# Editing a nanobody against a CHCC-type zinc finger protein

The target is a zinc finger CHCC-type domain-containing protein from Alphaproteobacteria.

Target sequence: MLECTSLYQNNKGETLEKLPKITNDEGKKRIVISYKKFNCLGASPPHDHPHIYLDMGEKEDIICPYCGTNFEYKA

Starting nanobody, numbered sequentially along the chain: QVQLVESGGRLVQTGGSLRLSCAASGDTRYIESTGWFRQAPGKEREFVAAIDHYDDRPYYADSVAGRFTISRDNAKNTVALQMNSLKPEDTAIYYCAAVSTYYGRPSEFYWGQGTQVTVSS

Modelled complex:
């Protein structure tokens, strides 16, 4: 199940754009998303990995180092 | 920069136990989680276990849950993986990895060099 949030918050508690939280409960090799900044959880708790903030930057994809999911950007 | 050094890998018998250690050095202030991955010959690297540095919550892959225990010693900047009831399919190079996240920036991932664990039948 994929989750999306509207505002980003940093680790100091300041309100920024909330980043989407993404899970890959189905174990897909690749997930296509419409944004480049997000948190990967791996799977829904309690099967998650430590949450990690990923940012594709100028690239069109990124691989989560914990779960190996390849996230690809398409607008 | 963070440097990670694994230790403790060796040959053990099926059913045996082994404890791996991962020592972190360098700028360790922003490490948020530390974990272990393994890679057997001809296979992709797979997640084994991780521990959150904020609340010490452990995470385990299903294949090792109940057999492996991850723990952290904050004073020594070390993370240990206690591996019990070892099976031949646990044979792999075990890598320590750490996630460092500084305010407002994407997470950075650091890897150790790996330590070989071999479980004989």
């Amino acid at each position: 199940m994929l989750e999306c949030t509207s505002l980003y918050q940093n680790n100091k508690g300041e309100t920024l754009e909330k980043l989407p939280k993404i899970t890959n409960d189905e174990g897909k090799k690749r997930i296509v998303i419409s944004y480049k900044k997000f948190n990967c959880l791996g799977a829904s708790p309690p099967h998650d990995h430590p949450h990690i903030y990923l940012d594709m930057g100028e690239k069109e994809d990124i691989i989560c180092p914990y779960c190996g999911t390849n996230f690809e950007y398409k607008a | 920069q963070v440097q990670l050094v694994e230790s403790g890998g060796r040959l053990v018998q099926t059913g045996g136990s082994l404890r791996l250690s991962c020592a972190a050095s360098g700028d360790t202030r922003y490490i948020e989680s530390t974990g272990w991955f393994r890679q057997a010959p001809g296979k992709e690297r797979e997640f084994v276990a991780a521990i959150d540095h904020y609340d010490d919550r452990p995470y385990y892959a299903d294949s090792v849950a109940g057999r492996f225990t991850i723990s952290r010693d904050n004073a020594k900047n070390t993370v240990a993986l206690q591996m019990n009831s070892l099976k031949p399919e646990d044979t792999a190079i075990y890598y320590c990895a750490a996630v460092s996240t500084y305010y407002g920036r994407p997470s950075e991932f650091y890897w150790g060099q790996g330590t070989q664990v071999t479980v004989s039948s």

All structures and binding effects here are computed, not measured, and may be mistaken.

1. What does V99D/F109M do to the starting design? The binder's Val99 and Phe109, both in CDR3, rest against the target's Ile52 and Tyr66, and Phe109 also meets Pro65. The candidate ranks worse and is not kept. It has no reliable modelled pose, so its contacts are unknown. Burying a charged aspartate against this hydrophobic patch is a plausible cost, though the edits are not separated.

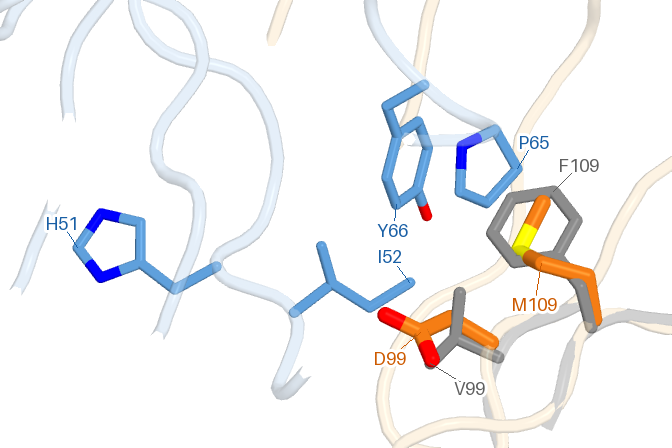
F109M/V99D laid onto the earlier pose near target His51, Ile52, Pro65 and Tyr66, with old side chains gray, new ones orange and target residues blue. These views use one predicted model apiece and draw its polar contacts as dashes; some don't hold up in repeat predictions, and the text doesn't count them.

2. How does R57N/Y59H/S107W fare? In CDR2, Arg57 forms a salt bridge with target Asp48, and Tyr59 lies along Asp48, His49 and Pro50. In CDR3, Ser107 touches target Ile52 and hydrogen-bonds to the Tyr53 backbone. The calculation disfavors the candidate and cannot place it with confidence. Losing the positive charge, shrinking the ring or crowding the target's strand with tryptophan could each be responsible.

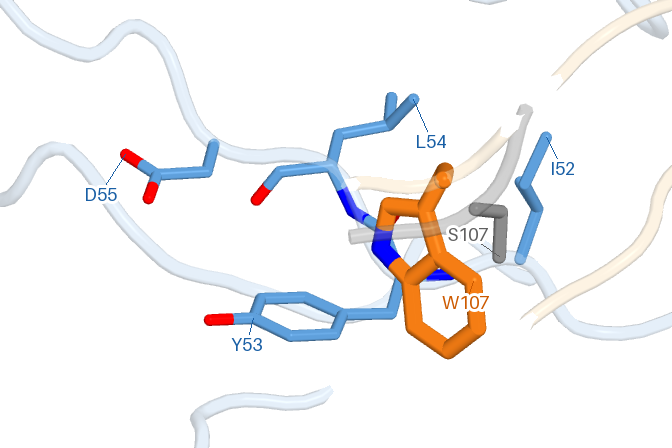
S107W laid onto the earlier pose beside target Ile52, Tyr53, Leu54 and Asp55.

3. What follows from Y103L/F109I in CDR3? Tyr103 contacts the target's Asn10, Lys12 and Glu14, while Phe109 covers Ile52, Pro65 and Tyr66. The pair is predicted to be tolerated, with no real gain, so the starting design stays. Leu103 finds target Leu16, and Ile109 keeps only Pro65. Neither aromatic ring seems essential, although a gain at one position could mask a loss at the other.

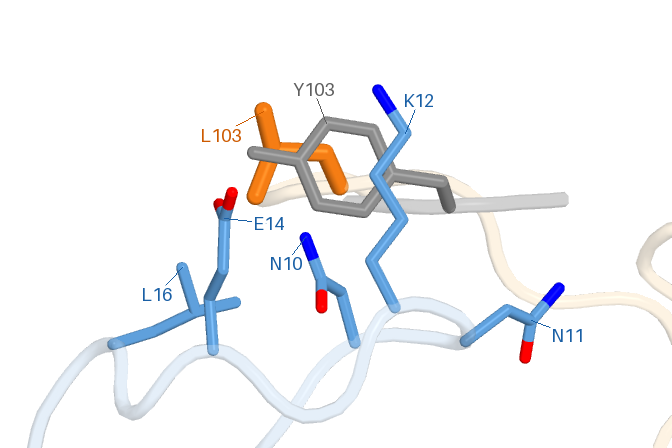
Y103L with target Asn10, Asn11, Lys12, Glu14 and Leu16.

4. Where does Y103W/P106M/S107I lead? Between Tyr103, on the target's Asn10 loop, and Ser107, bonded to its strand, the binder's Pro106 sits against target Tyr53 and Asp55. The candidate ranks about the same and is not adopted. The pose shifts: Trp103 and Met106 make no lasting contact, and Ile107 touches Ile52 and Tyr53 without the hydrogen bonds. New framework contacts may compensate, as Phe47 reaches target His49 and Pro50 and Asp62 hydrogen-bonds to His47.

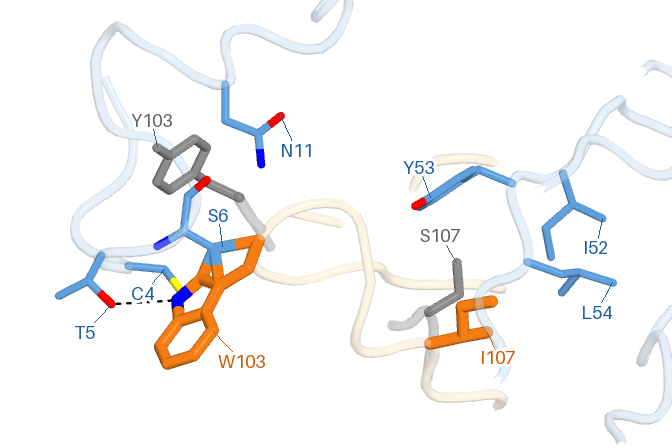
Y103W/S107I, with the old binder laid onto the new pose, near target Asn11, Ile52, Tyr53 and Leu54.

5. What is the effect of S107G/F109M? These edits remove the serine hydroxyl at the target's Tyr53 backbone and replace the ring over Ile52, Pro65 and Tyr66. The candidate is predicted to bind more tightly and becomes the best design so far. In a shifted pose, Gly107 only grazes the target and Met109 lies on Pro65 and Tyr66. The binder's Ala50 gains target Tyr66, and Asp62 bonds to His47. Smaller, more flexible residues may let the binder settle differently, but neither edit can be credited alone.

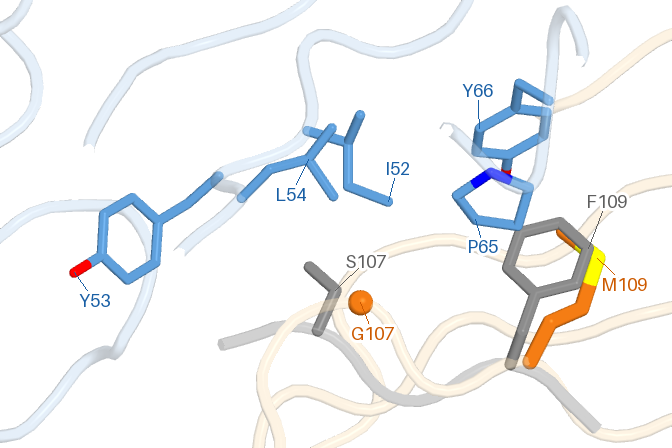
F109M/S107G with target Ile52, Tyr53, Leu54, Pro65 and Tyr66.

6. How does Y102N/Y103R/G107P compare with that design? In CDR3, Tyr102 has no stable target contact, Tyr103 brushes target Gln9, and Gly107 skims Ile52, Tyr53, Leu54 and Pro65. This candidate ranks worse. Asn102 and Arg103 find no partner, and Pro107 meets Ile52 in a shifted pose. The binder's Pro106 loses target Tyr53 and Asp55, and Ala50 loses Tyr66. Proline is rigid and lacks a backbone NH, which may suit the edge of a strand poorly.

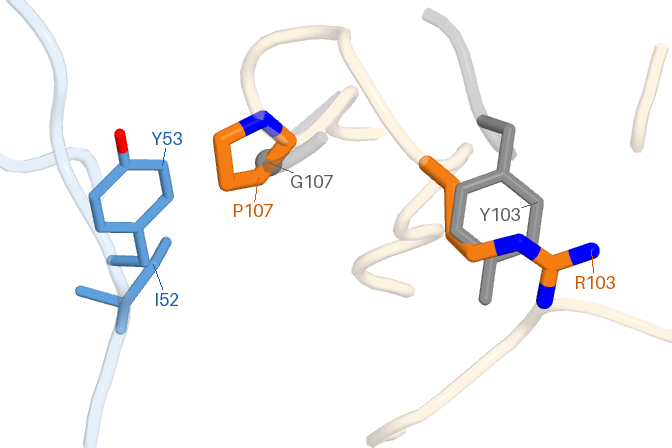
Y103R/G107P, with the old binder laid onto the new pose, beside target Ile52 and Tyr53.

7. What happens with Y54I/Y103W/G107D? All the old residues touch lightly: CDR2's Tyr54 at target Tyr8, Tyr103 at Gln9, and Gly107 along the Ile52 strand. Binding is predicted to be weaker, and the edits are dropped. No dependable pose emerges. Aspartate would bring a charge beside the hydrophobic Ile52 and Leu54, which is one possible explanation.

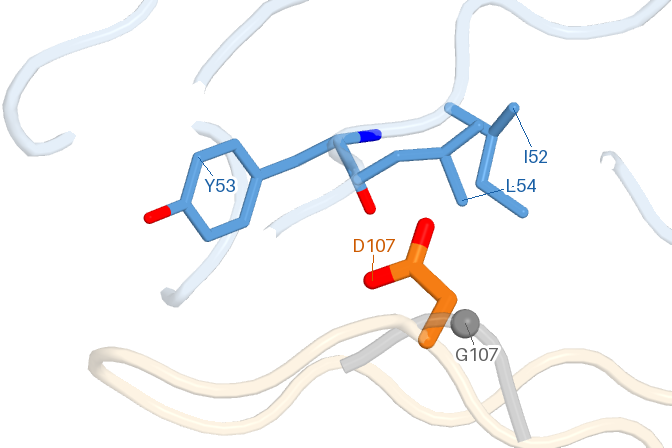
G107D laid onto the earlier pose near target Ile52, Tyr53 and Leu54.

8. What does Y59N do by itself? The binder's Tyr59 spreads across the target loop formed by Asp48, His49 and Pro50. The edit is predicted to be severely damaging, and the binder can no longer be placed reliably. Since nothing else changes, the loss belongs to this position. A short, polar asparagine probably cannot replace the broad surface that the ring offers to histidine and proline.

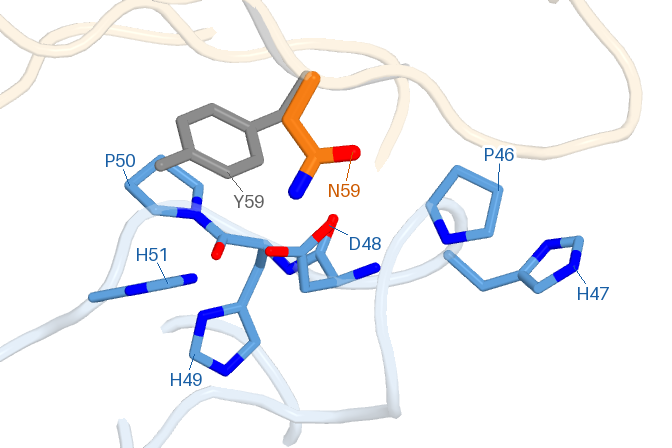
Y59N laid onto the earlier pose against the target loop from Pro46 to His51.

9. What about V99N alone? Val99, in CDR3, sits against the target's Ile52 and Tyr66. The calculation favors this edit, and it is carried forward. Asn99 keeps Ile52 but leaves Tyr66. The binder's Ala50 also loses Tyr66, while framework Phe37 gains Pro65 and Phe47 gains His49. Better framework seating may account for the gain. Asparagine is also uncharged, unlike the aspartate of candidate 1, so it should be less costly to bury.

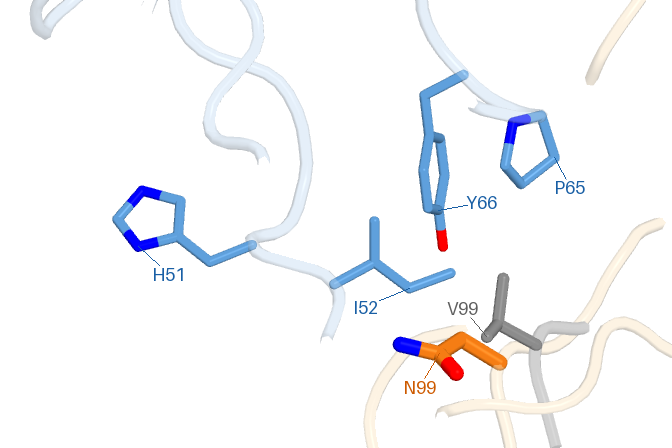
V99N with target His51, Ile52, Pro65 and Tyr66.

10. How does E32D/G104F/G107S turn out? Glu32, in CDR1, has no consistent contact. Gly104, in CDR3, just reaches target Tyr53, and Gly107 now pairs with that residue backbone to backbone. The candidate ranks better and becomes the best design so far. Asp32 brushes target Asn10, and Phe104 rests on Leu16. Ser107 keeps the backbone pairing, adds its own hydrogen bond to the Tyr53 backbone, and fits against Ile52 and Tyr53. Asn99 gains a bond to the His51 backbone. Added hydrophobic contact and firmer strand pairing may both contribute.

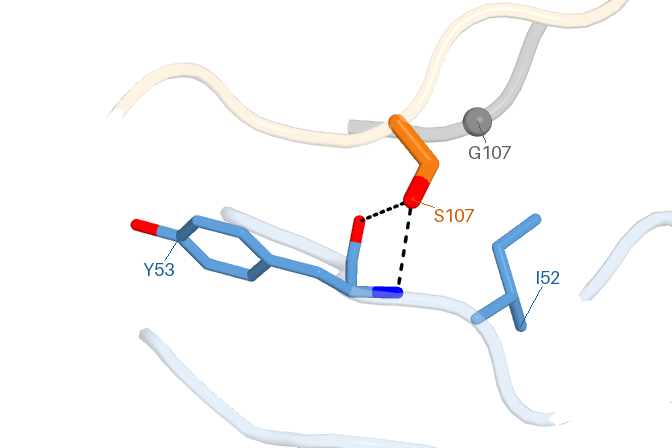
G107S beside target Ile52 and Tyr53.

11. What comes of T101L/M109F? In CDR3, Thr101 lightly touches the target's Asn11 and Tyr53, and Met109 now covers Ile52, Pro65 and Tyr66. The candidate ranks far worse. Leu101 contacts Asn10 and Tyr53, and Phe109 meets the same partners as methionine. The binder's Ser33 gains a hydrogen bond to target Tyr66, and Tyr103 reaches Glu14. However, Asn99 loses its bond to His51 and Ser107 its packing on Tyr53, so the added bulk may disturb the fit along the strand.

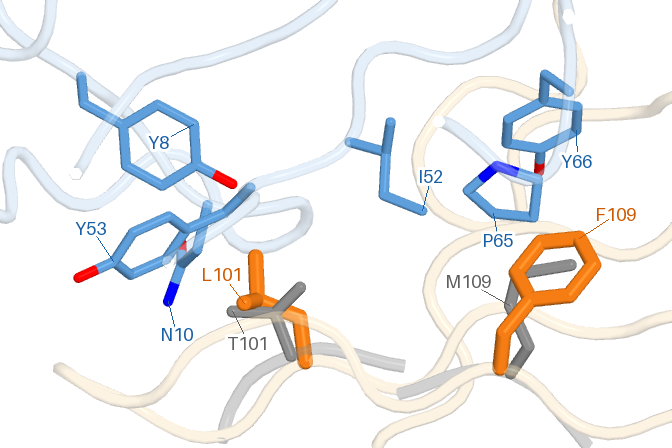
M109F/T101L with target Tyr8, Asn10, Ile52, Tyr53, Pro65 and Tyr66.

12. How does the calculation treat Y59N/T101R? Tyr59 lies across target Asp48, His49 and Pro50, and Thr101 skims Asn11 and Tyr53. The pair is strongly disfavored and yields no trustworthy pose. Y59N was very damaging alone in candidate 8, so it could explain this result, and little can be learned about Arg101.

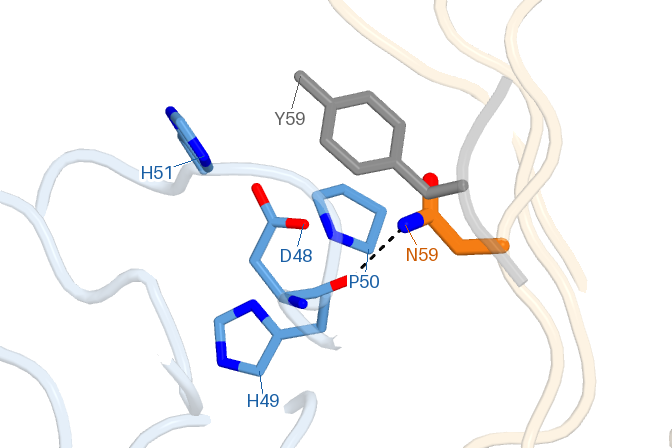
Y59N near target Asp48, His49, Pro50 and His51.

13. What does Y103E/S107I change? Tyr103 has no regular partner in this design, whereas Ser107 nestles against target Ile52 and Tyr53 and bonds to the latter's backbone. The candidate is predicted to bind much more weakly. Glu103 makes no lasting contact, and Ile107 retains only Ile52. Pro106 leaves target Tyr53 and Asp55, and Asn99 trades His51 for Tyr66. The branched side chain probably pushes CDR3 off the strand. Isoleucine was tolerated in candidate 4, but with different neighbours and a shifted pose.

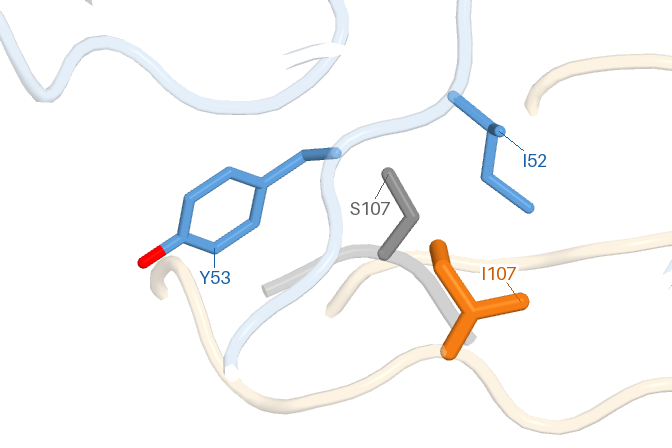
S107I beside target Ile52 and Tyr53.

14. Where does D55Y/N99V/F104G rank? The binder's Asp55, in CDR2, has no stable contact, Asn99 bonds to the target's His51 backbone, and Phe104 rests on Leu16. It ranks far worse than the best design so far. Tyr55 finds no partner, Val99 returns to Ile52 and Tyr66, and Gly104 only grazes Leu16 and Tyr53. Met109 loses Ile52, although Ser33 bonds to Tyr66. Giving up both the His51 bond and the ring on Leu16 is the likely cost.

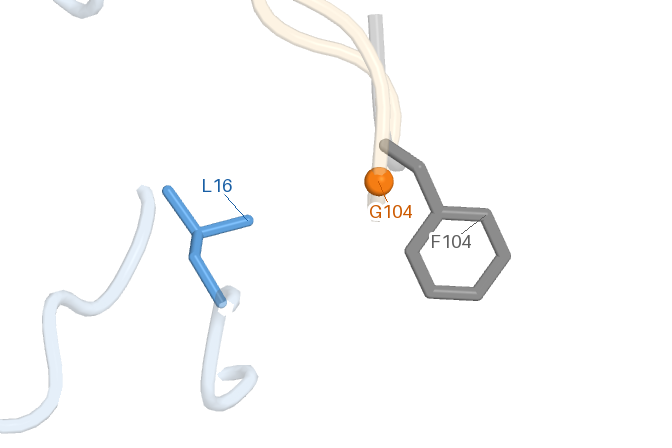
F104G with target Leu16.

15. What is predicted for D32N/F104I? Asp32 brushes the target's Asn10, and Phe104 leans on Leu16. The edits are predicted to be very damaging. The pose shifts, and neither new residue holds a target contact. Isoleucine is hydrophobic but may be too short to reach Leu16, and removing the charge at binder position 32 could also matter.

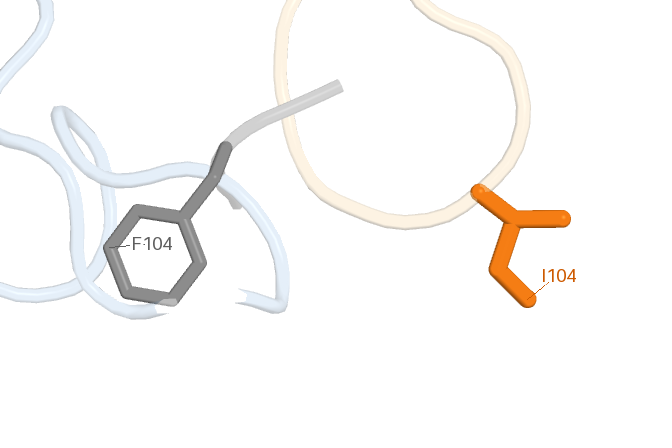
F104I, with the old binder laid onto the new pose and no target residue close enough to draw.

16. How does D32E/M109F perform? Asp32 sits at the fringe of target Asn10, and Met109 spans Ile52, Pro65 and Tyr66. The calculation strongly disfavors the pair. Glu32 has no steady partner, Phe109 keeps all of methionine's, and Ser33 gains a bond to Tyr66. These contacts do not explain so large a drop. Candidate 11 also carries M109F, which suggests, without proving, that methionine suits this design better.

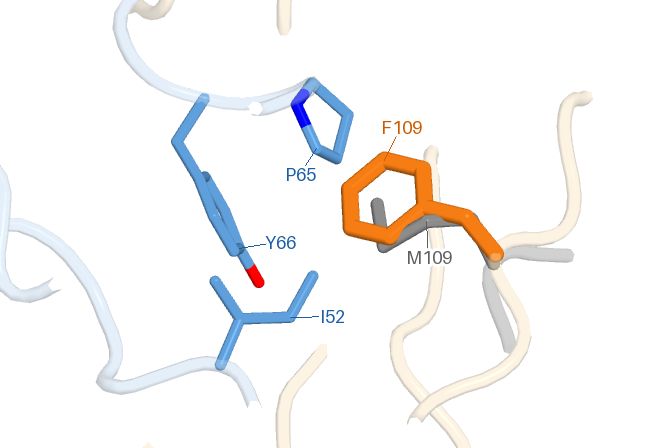
M109F with target Ile52, Pro65 and Tyr66.

17. What results from Y54W/S107R/M109L? The binder's Tyr54 is now without a regular contact, Ser107 pairs with target Tyr53, and Met109 covers Ile52, Pro65 and Tyr66. Predicted binding is much weaker. Trp54 reaches target Tyr8 and Ser33 bonds to Tyr66, but Arg107 touches only Leu54, and Leu109 loses Ile52. Asn99 lets go of His51, and Pro106 of Tyr53. The peripheral gains apparently cannot offset the lost strand pairing.

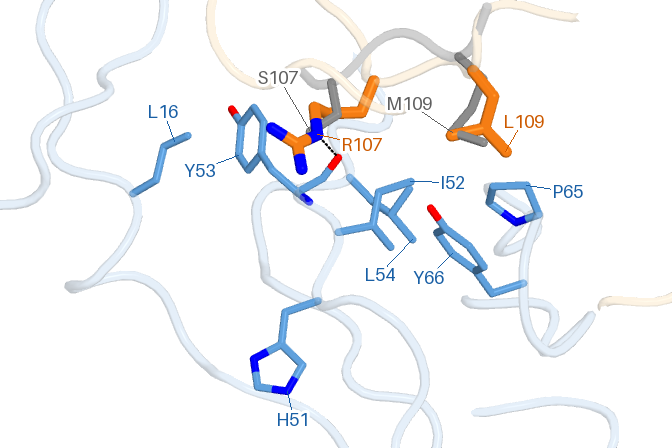
S107R/M109L with target Leu16, His51, Ile52, Tyr53, Leu54, Pro65 and Tyr66.

18. What does A50N/Y103E/S107F do? Ala50, in CDR2, sits against target Pro50, Tyr103 has no steady contact, and Ser107 bonds to the Tyr53 backbone. The candidate ranks far worse and has no credible pose. Phenylalanine may crowd the strand, and asparagine may be too large or polar beside Pro50, but their effects cannot be separated from that of Glu103.

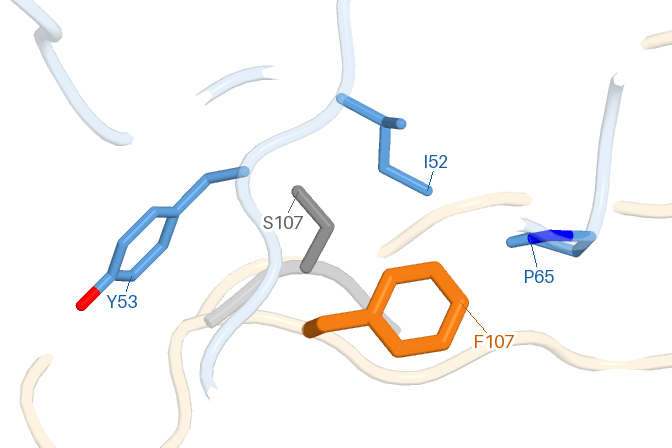
S107F near target Ile52, Tyr53 and Pro65.

The best design overall is candidate 10, which ranks far better than the start and has a confidently predicted interface. Its net edits are E32D/V99N/G104F/F109M, with position 107 back to serine.

Final sequence: QVQLVESGGRLVQTGGSLRLSCAASGDTRYIDSTGWFRQAPGKEREFVAAIDHYDDRPYYADSVAGRFTISRDNAKNTVALQMNSLKPEDTAIYYCAANSTYYFRPSEMYWGQGTQVTVSS

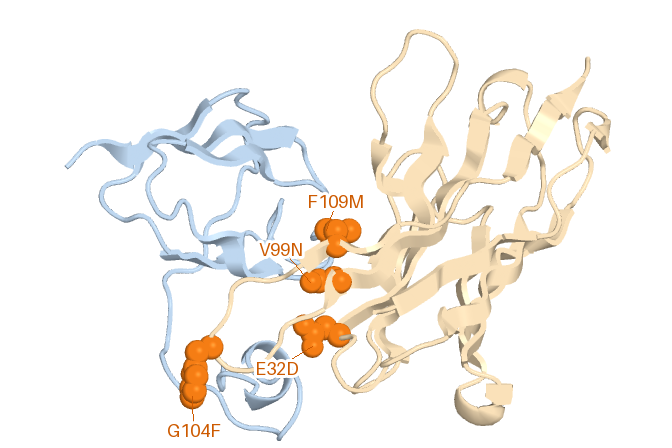
The whole final complex, with the target pale blue, the binder pale orange and side chains that differ from the start as orange spheres.

On the target's His47 to Pro50 loop, the predictions favor the broad ring of binder Tyr59, whose importance is shown by a single edit. Around it, the final model has the positive Arg57 paired with target Asp48, Asp62 bonded to His47, and the small Ser33 and Ala50 against Pro50.

Along the target's His51 to Asp55 strand, they favor a neutral asparagine at binder position 99, also supported by a single edit, with Pro106 and a small residue at 107 that allows backbone pairing with Tyr53. For the patch of Ile52, Pro65 and Tyr66, they favor flexible, hydrophobic Met109, with framework Phe37 and Phe47 also on Tyr66. Phe104 supplies a ring that reaches target Leu16. The preferences at 104, 107 and 109, and for Asp32, rest on combined edits and are less certain.

The predictions argue against shrinking Tyr59 or Phe104, placing a charge at 99, or putting bulky, charged or rigid residues at 107. They give little reward for extra contacts at the rim when the hydrogen bonds to the target's His51 and Tyr53 backbone are lost.